Student: What is the target, and where does the binder sit on it?

Tutor: It is a DUF3967 domain-containing protein from Bacilli, or possibly one domain of it. The site is a long helical stretch where hydrophobic side chains are interspersed with polar and charged ones, and a three-helix minibinder lies along it. All structures and changes in binding here come from computation, not measurement.

Student: The target sequence is: MDEVLENQELQNQFNQALVQKLQEITNELVTTKEHLANIEKKLTEVEGKNSELEVFIEKKLEKRDQLLLENIRDMQKQNQKQKRKGFFGLFKN

The starting binder is: PTAEEELARIEDALNAWIARAEATKARIDAQPDREELREVVRELQRAINTVLSRFRSARDFIRTLGDNASQLNFPEEVRALFREILRVLQ

The two are predicted to dock like this:
């Protein structure tokens, strides 16, 4: 009789500890799911901001390349004028 | 789906986010003048690792309890909490 009561008390204490631990785990898993959603949102935001900077820099480099090409074309036109003047200037006598 | 399958799915998602954060950090590190973005990614990496550590502790406890369920003859109150964990995992 006394052994049965002691075993029941030990089992009750074990079950109460299990209930408490499982409730803690349930709360941690709910928190984990909330963190997963928040982390995904923040990762997407960082990726988007970095991509925006990449696009911005790419557009600036394209504009600089276009200006360089215009300058090269202008220099080629100026060289052609100088060659024509020098060549014909030698023959204008 | 079993509790083990759901736990594995969550861990796989967390590992995939670690890999995603590492890839994002590498892109940011390859570029100058990105210190604010670099620091945000470092904070995210720390957050993911903290969540993963806590999740693994819960997973190990659930796994151990499940392995011994038939031997421990759990009362209905405990079994109901196991069912609640499965619902939360889904």
């Amino acid at each position: 009789m006394d052994e049965v009561l002691e075993n029941q008390e030990l089992q009750n204490q074990f079950n109460q500890a299990l209930v408490q631990k499982l409730q803690e785990i349930t709360n941690e898993l709910v928190t984990t799911k909330e963190h997963l959603a928040n982390i995904e949102k923040k990762l997407t935001e960082v990726e988007g901001k970095n991509s925006e900077l990449e696009v911005f820099i790419e557009k600036k480099l394209e504009k600089r390349d276009q200006l360089l090409l215009e300058n090269i074309r202008d220099m080629q036109k100026q060289n052609q004028k100088q060659k024509r003047k020098g060549f014909f200037g030698l023959f204008k006598n | 789906p079993t509790a083990e399958e759901e736990l594995a799915r969550i861990e796989d998602a967390l590992n995939a986010w670690i890999a995603r954060a590492e890839a994002t950090k590498a892109r940011i590190d390859a570029q100058p003048d990105r210190e604010e973005l670099r620091e945000v990614v470092r904070e995210l990496q720390r957050a993911i690792n903290t969540v993963l550590s806590r999740f693994r502790s819960a997973r190990d406890f659930i796994r151990t309890l499940g392995d011994n369920a038939s031997q421990l003859n759990f009362p209905e109150e405990v079994r109901a909490l196991f069912r609640e964990i499965l619902r939360v995992l889904q």

What happens with the binder mutations W17N and Q90N?

Tutor: Predicted binding is improved, and this mutant becomes the incumbent, the design that further mutations build on. In helix 1, W17 lies against target L36, I39 and E40, whereas N17 meets I39 and L43 and hydrogen-bonds to E40. The binder's last residue only grazes target K33 either way. The new hydrogen bond may contribute, but neither mutation is tested alone.

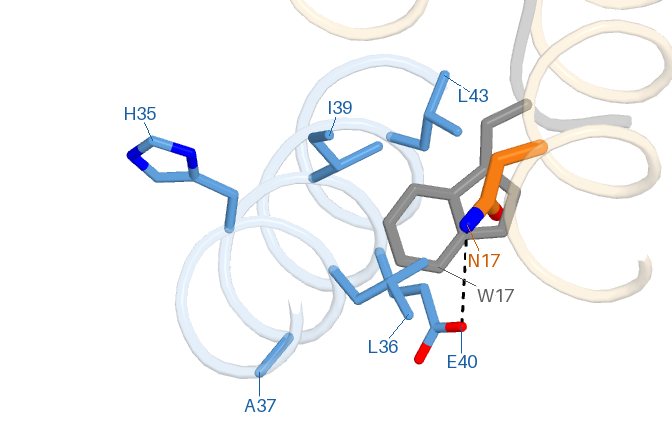
W17N beside target L36, I39, E40 and L43, with the old side chain gray, the new one orange and target residues blue. Only one of the repeated predictions is pictured each time, with dashes for its possible hydrogen bonds; the text follows the consensus of the predictions, so the two can differ.

Student: What about R27M with I62M?

Tutor: Predicted affinity decreases sharply, so the incumbent stays. Binder R27 forms a hydrogen bond with target S51 and a salt bridge with E54, while I62 in helix 2 touches target I25. The mutant cannot be placed reliably. Methionine has no charge to sustain that salt bridge, which is one plausible cause.

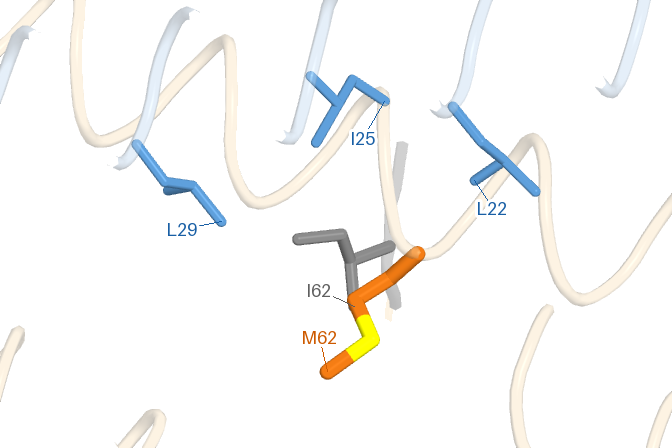
I62M overlaid on the incumbent's pose, near target L22, I25 and L29.

Student: How do R20F and F61G fare?

Tutor: They are expected to hurt badly, and no dependable complex emerges. In the incumbent, R20 touches target L43, hydrogen-bonds to T44 and pairs with E47, while binder F61 covers target L18, K21 and I25. Phenylalanine cannot replace arginine's polar bonds, and glycine offers nothing in place of a ring, so either loss could matter.

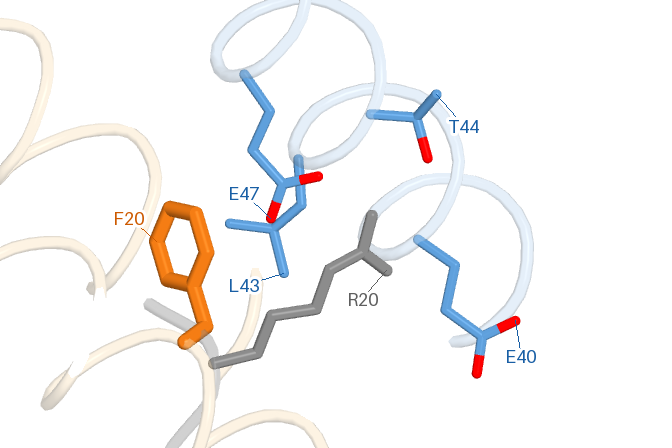
R20F overlaid on the incumbent's pose, near target E40, L43, T44 and E47.

Student: And I28E with F82Y?

Tutor: Predicted binding is greatly reduced, with the binder's placement uncertain. I28 in helix 1 rests against target N50, and F82 in helix 3 just brushes target L22. Both replacements add polarity, which can be costly where side chains are shielded from water, though these sparse contacts do not settle the cause.

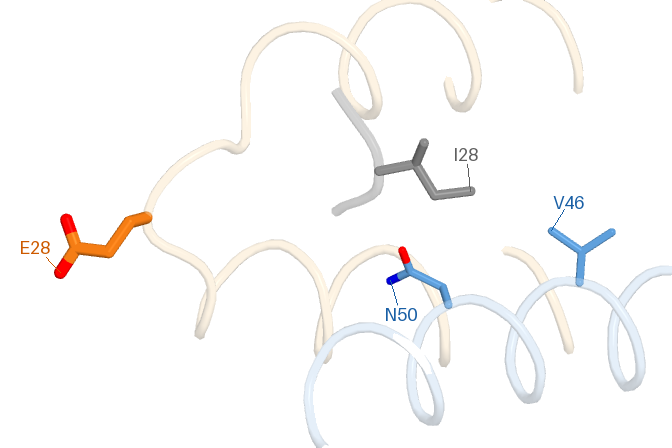
I28E overlaid on the incumbent's pose, near target V46 and N50.

Student: What do N17W and A47G do?

Tutor: Predicted affinity increases, making this the incumbent, with N90 carried along. The restored tryptophan lies against target K33 and L36, away from asparagine's partners I39, E40 and L43. Its helix 1 neighbours change partners too: L14 moves from target L36 to L29, and R20 leaves target L43 for L36 and a salt bridge with E40. In helix 2, A47 has no steady contact, while G47 skims target H35 and I39.

Since this mutant differs from the start only at positions 47 and 90, tryptophan alone is an unlikely explanation. Glycine may let the helices settle differently, but that is an inference.

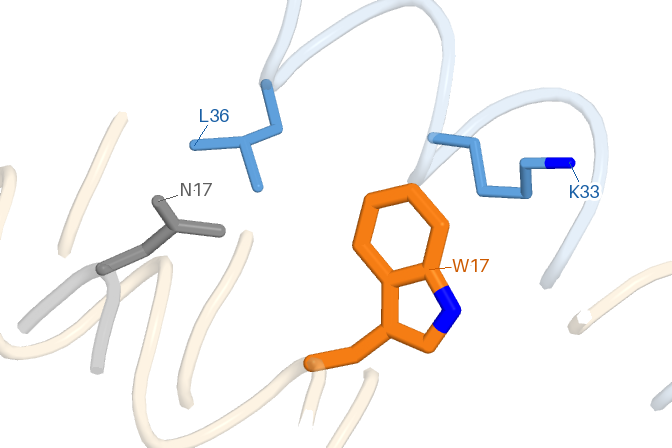
N17W near target K33 and L36, with the old binder overlaid on the new pose.

Student: What comes of T24M and V51T?

Tutor: Predicted binding is essentially unchanged, and neither is kept. Binder T24 touches target L36, and the longer methionine also reaches I39 and E40. At binder position 51, threonine keeps valine's contacts with target T32 and L36 but loses H35. Binder R27 gains a salt bridge to target E40, and binder R54 a hydrogen bond to target H35. Extra contacts need not raise predicted affinity.

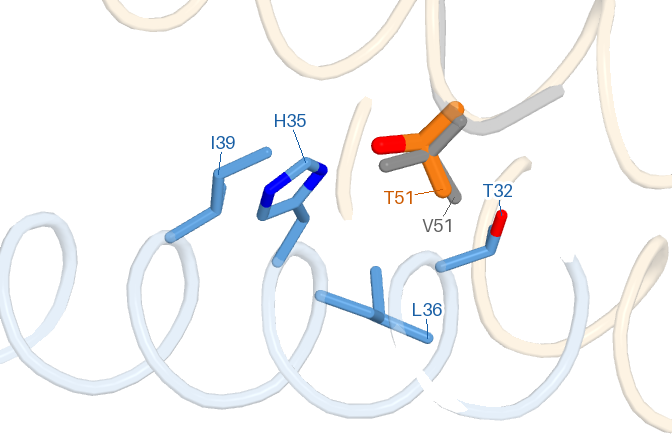
V51T beside target T32, H35, L36 and I39.

Student: How about L37Q and I48G?

Tutor: This pair is predicted to diminish binding severely, leaving no trustworthy pose. In the incumbent, loop residue L37 leans on target K49, and I48 in helix 2 meets target I39. Glycine removes that hydrophobic contact and may loosen the helix, especially beside G47. Glutamine may also suit lysine's hydrocarbon stem less well than leucine does.

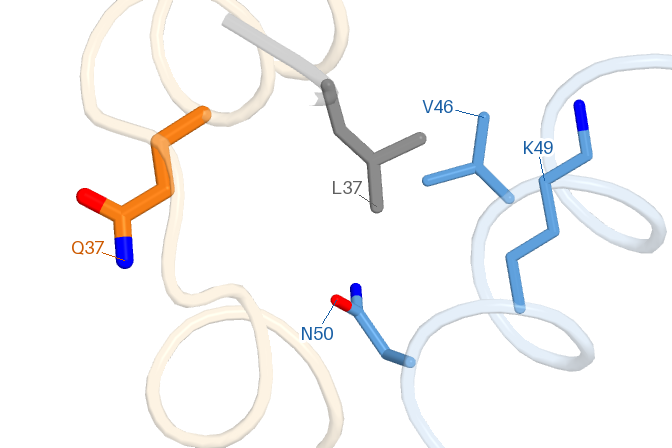
L37Q overlaid on the incumbent's pose, near target V46, K49 and N50.

Student: What is the result of G47S with A58V?

Tutor: Predicted affinity decreases steeply, and the mutant has no reliable placement. Both helix 2 positions make only glancing contact in the incumbent, G47 with target H35 and I39, and A58 with target I25 and L29. Both side chains grow, so crowding at one or the other is a reasonable guess.

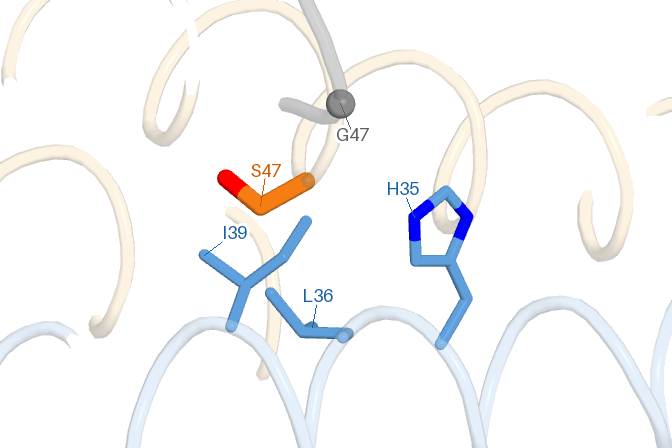
G47S overlaid on the incumbent's pose, near target H35, L36 and I39.

Student: And L65M with L81Y?

Tutor: Predicted binding stays about level, so the incumbent stands. Binder L65 touches target L18, and methionine adds L22. In helix 3, tyrosine covers the same target residues as L81, namely V19, L22 and Q23. This patch seems to accept other large side chains without rewarding them.

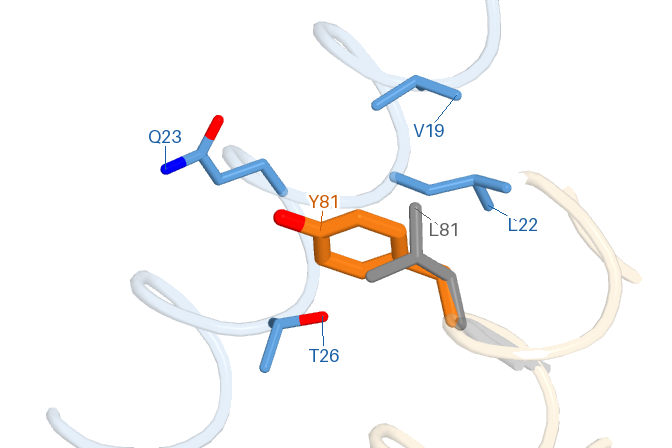
L81Y beside target V19, L22, Q23 and T26.

Student: What happens with G47A and R54K?

Tutor: They are expected neither to help nor to hurt appreciably, and are not kept. Alanine turns glycine's light touch on target I39 into a steady contact. Lysine at binder position 54 still lies against target E28 but lacks arginine's salt bridge. The effects may be small or may cancel, but glycine does not appear essential at position 47.

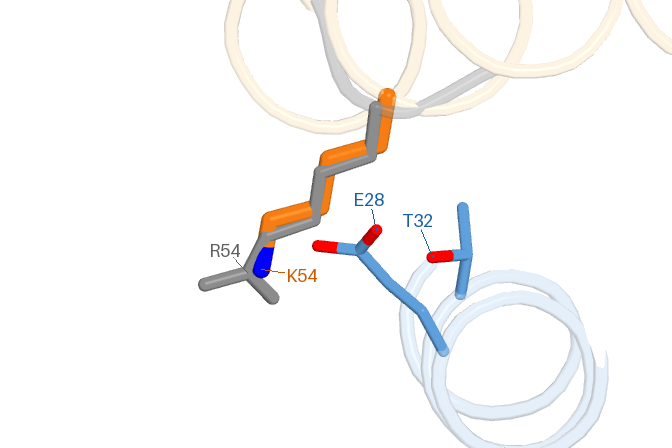
R54K beside target E28 and T32.

Student: How does the mutant with W17Q and N73H do?

Tutor: Its predicted binding is much reduced, and its pose is unresolved. Binder W17 lies across target K33 and L36, while loop residue N73 only grazes target Q11 and N15. Losing the broad ring could matter in this arrangement. However, an earlier incumbent carries asparagine there, so polarity alone is no explanation, and histidine may share the blame.

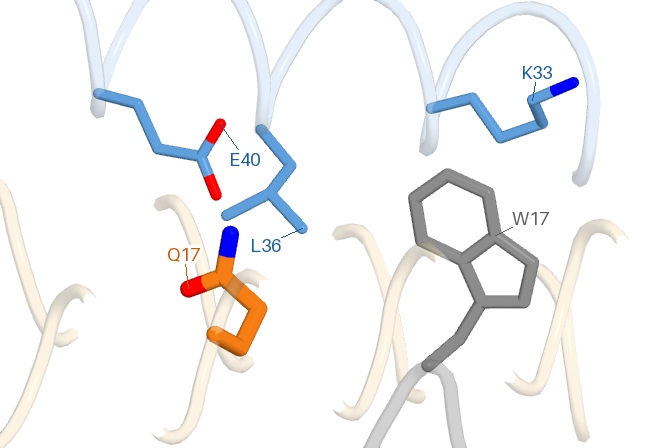
W17Q overlaid on the incumbent's pose, near target K33, L36 and E40.

Student: What about L65V and F82M?

Tutor: Predicted affinity hardly moves, and the incumbent remains. Binder L65 sits against target L18 and binder F82 against target L22, but their replacements scarcely reach those partners. Binder R34 also loses target L53. These particular contacts apparently have some slack.

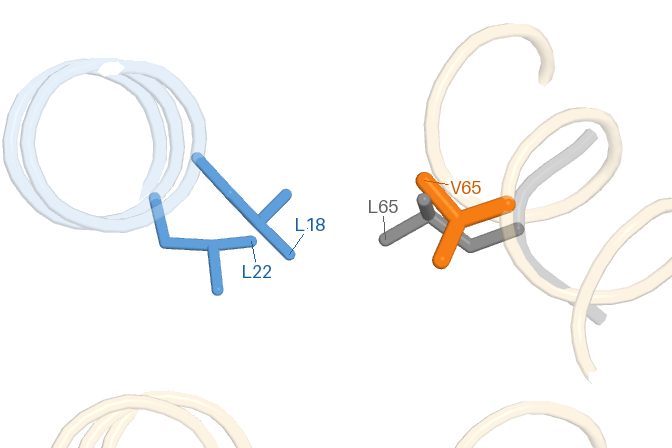
L65V beside target L18 and L22.

Student: What follows from A21I with I85Y?

Tutor: They are predicted to diminish binding greatly. Binder position 21 touches target L36 before and after. I85 in helix 3 meets target L22 and T26, and tyrosine adds I25, L29 and a hydrogen bond to the L22 backbone. Meanwhile binder L14, L37 and V40 lose target L29, K49 and K42, respectively. The added bulk may gain local contacts at the expense of the overall fit.

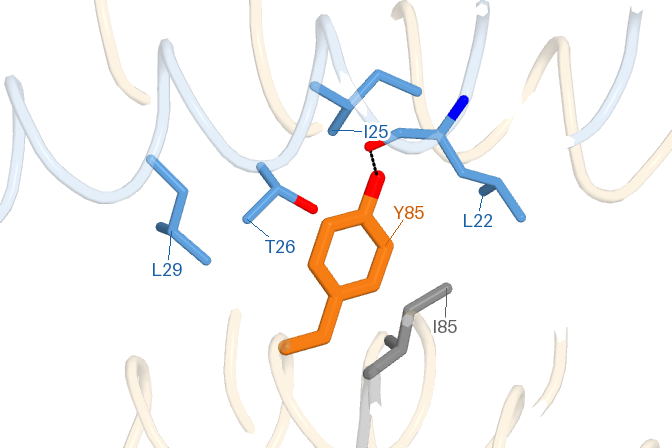
I85Y near target L22, I25, T26 and L29, with the old binder overlaid on the new pose.

Student: And E43K with E77A?

Tutor: Predicted binding is about the same, so neither is adopted. Binder E43 brushes target K42, while lysine finds no steady partner. Binder E77 rests on target V19, which alanine hardly reaches, and binder L37 gains target N50. Neither glutamate seems to carry much of the interface.

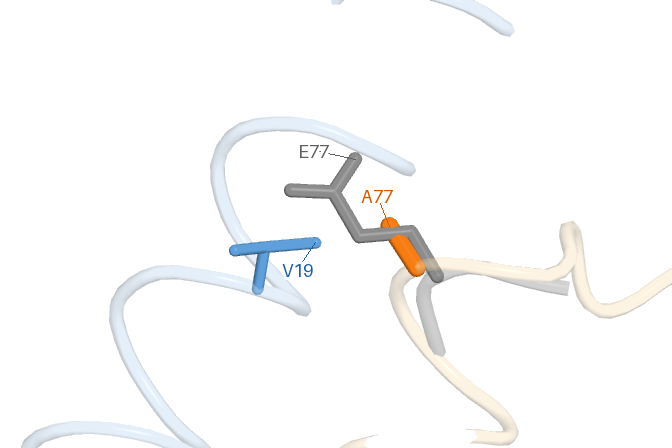
E77A beside target V19.

Student: What do R54I and E84D do?

Tutor: They are expected to hurt considerably. Isoleucine at binder position 54 gives up the contact and salt bridge with target E28 and meets I25 instead. In helix 3, the shorter D84 loses glutamate's faint touch on target T26. The pose shifts, and binder L14, V40 and V51 lose target L29, K42 and H35, respectively. Since the mutant with K54 manages without the salt bridge, a long, positive side chain may matter more than that bond, though E84D could also contribute.

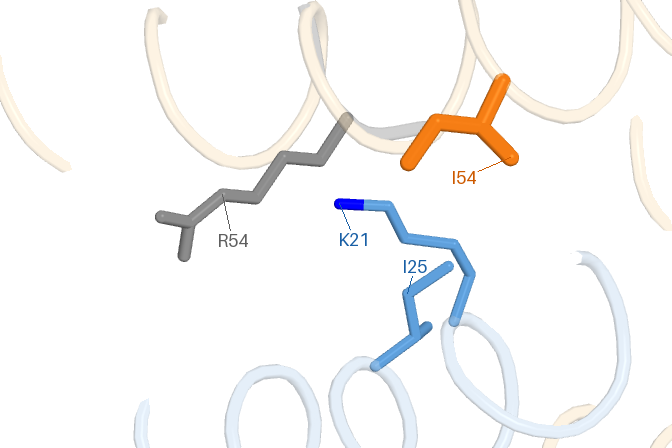
R54I near target K21 and I25, with the old binder overlaid on the new pose.

Student: How do F61Y and F82Y fare?

Tutor: Predicted binding is effectively unchanged, and the incumbent stays. Each tyrosine keeps the ring and its contacts, Y61 with target L18, K21 and I25, and Y82 with target L22. Tolerance of F82Y here points toward I28E as the trouble in the earlier pair, although the surrounding sequence differs.

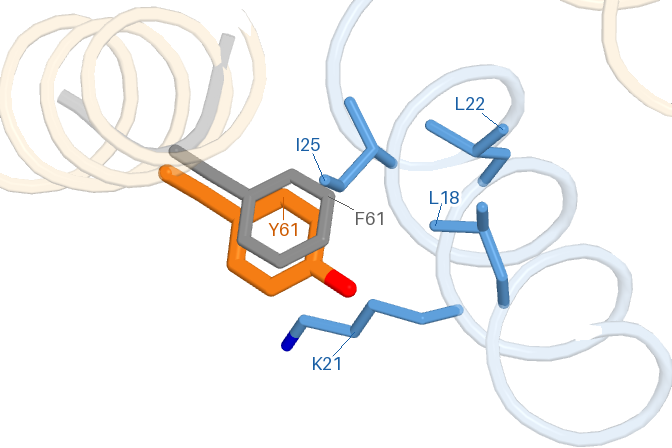
F61Y beside target L18, K21, L22 and I25.

Student: Which design is best overall?

Tutor: The incumbent produced by N17W and A47G. Its net mutations are A47G and Q90N, its modelled interface is confident, and its predicted binding is greatly improved over the start.

Its sequence is: PTAEEELARIEDALNAWIARAEATKARIDAQPDREELREVVRELQRGINTVLSRFRSARDFIRTLGDNASQLNFPEEVRALFREILRVLN

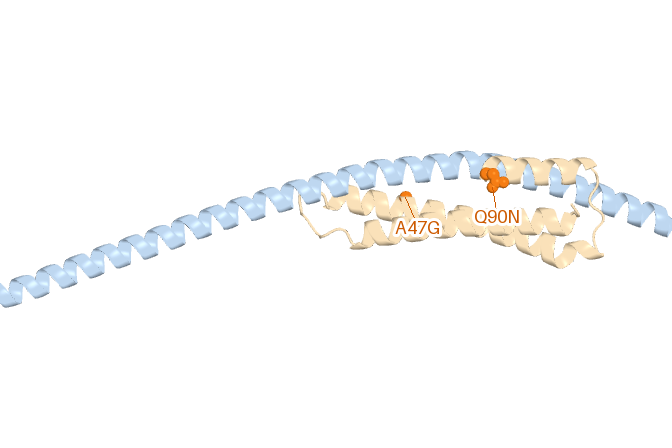
The final complex, with the target pale blue, the binder pale orange and the changes from the start, A47G and Q90N, as orange spheres.

Student: So what does this target want from a binder?

Tutor: The predictions favor a long hydrophobic seam. Binder F61, L81 and I85 cover the target from L18 to T26, binder W17 and F55 continue from L29 to L36, and binder I28, L44 and I48 cover I39 to L43. Beside the seam, binder R54, R20, R27 and R34 pair with target E28, E40, E47 and E54, respectively.

Because the mutations come in pairs, single-position advice is tentative. On the binder, the predictions favor an aromatic ring at 61, tryptophan at 17 in this pose, aliphatic side chains at 28, 37, 48 and 85, long positive ones at 20, 27 and 54, and small ones at 21, 47 and 58. Positions 24, 43, 51, 65, 77, 81 and 82 allow some variation. The things to avoid are stripping large side chains from the seam, putting charge into it, replacing its flanking arginines with hydrophobic residues, and adding bulk where the helices already sit close.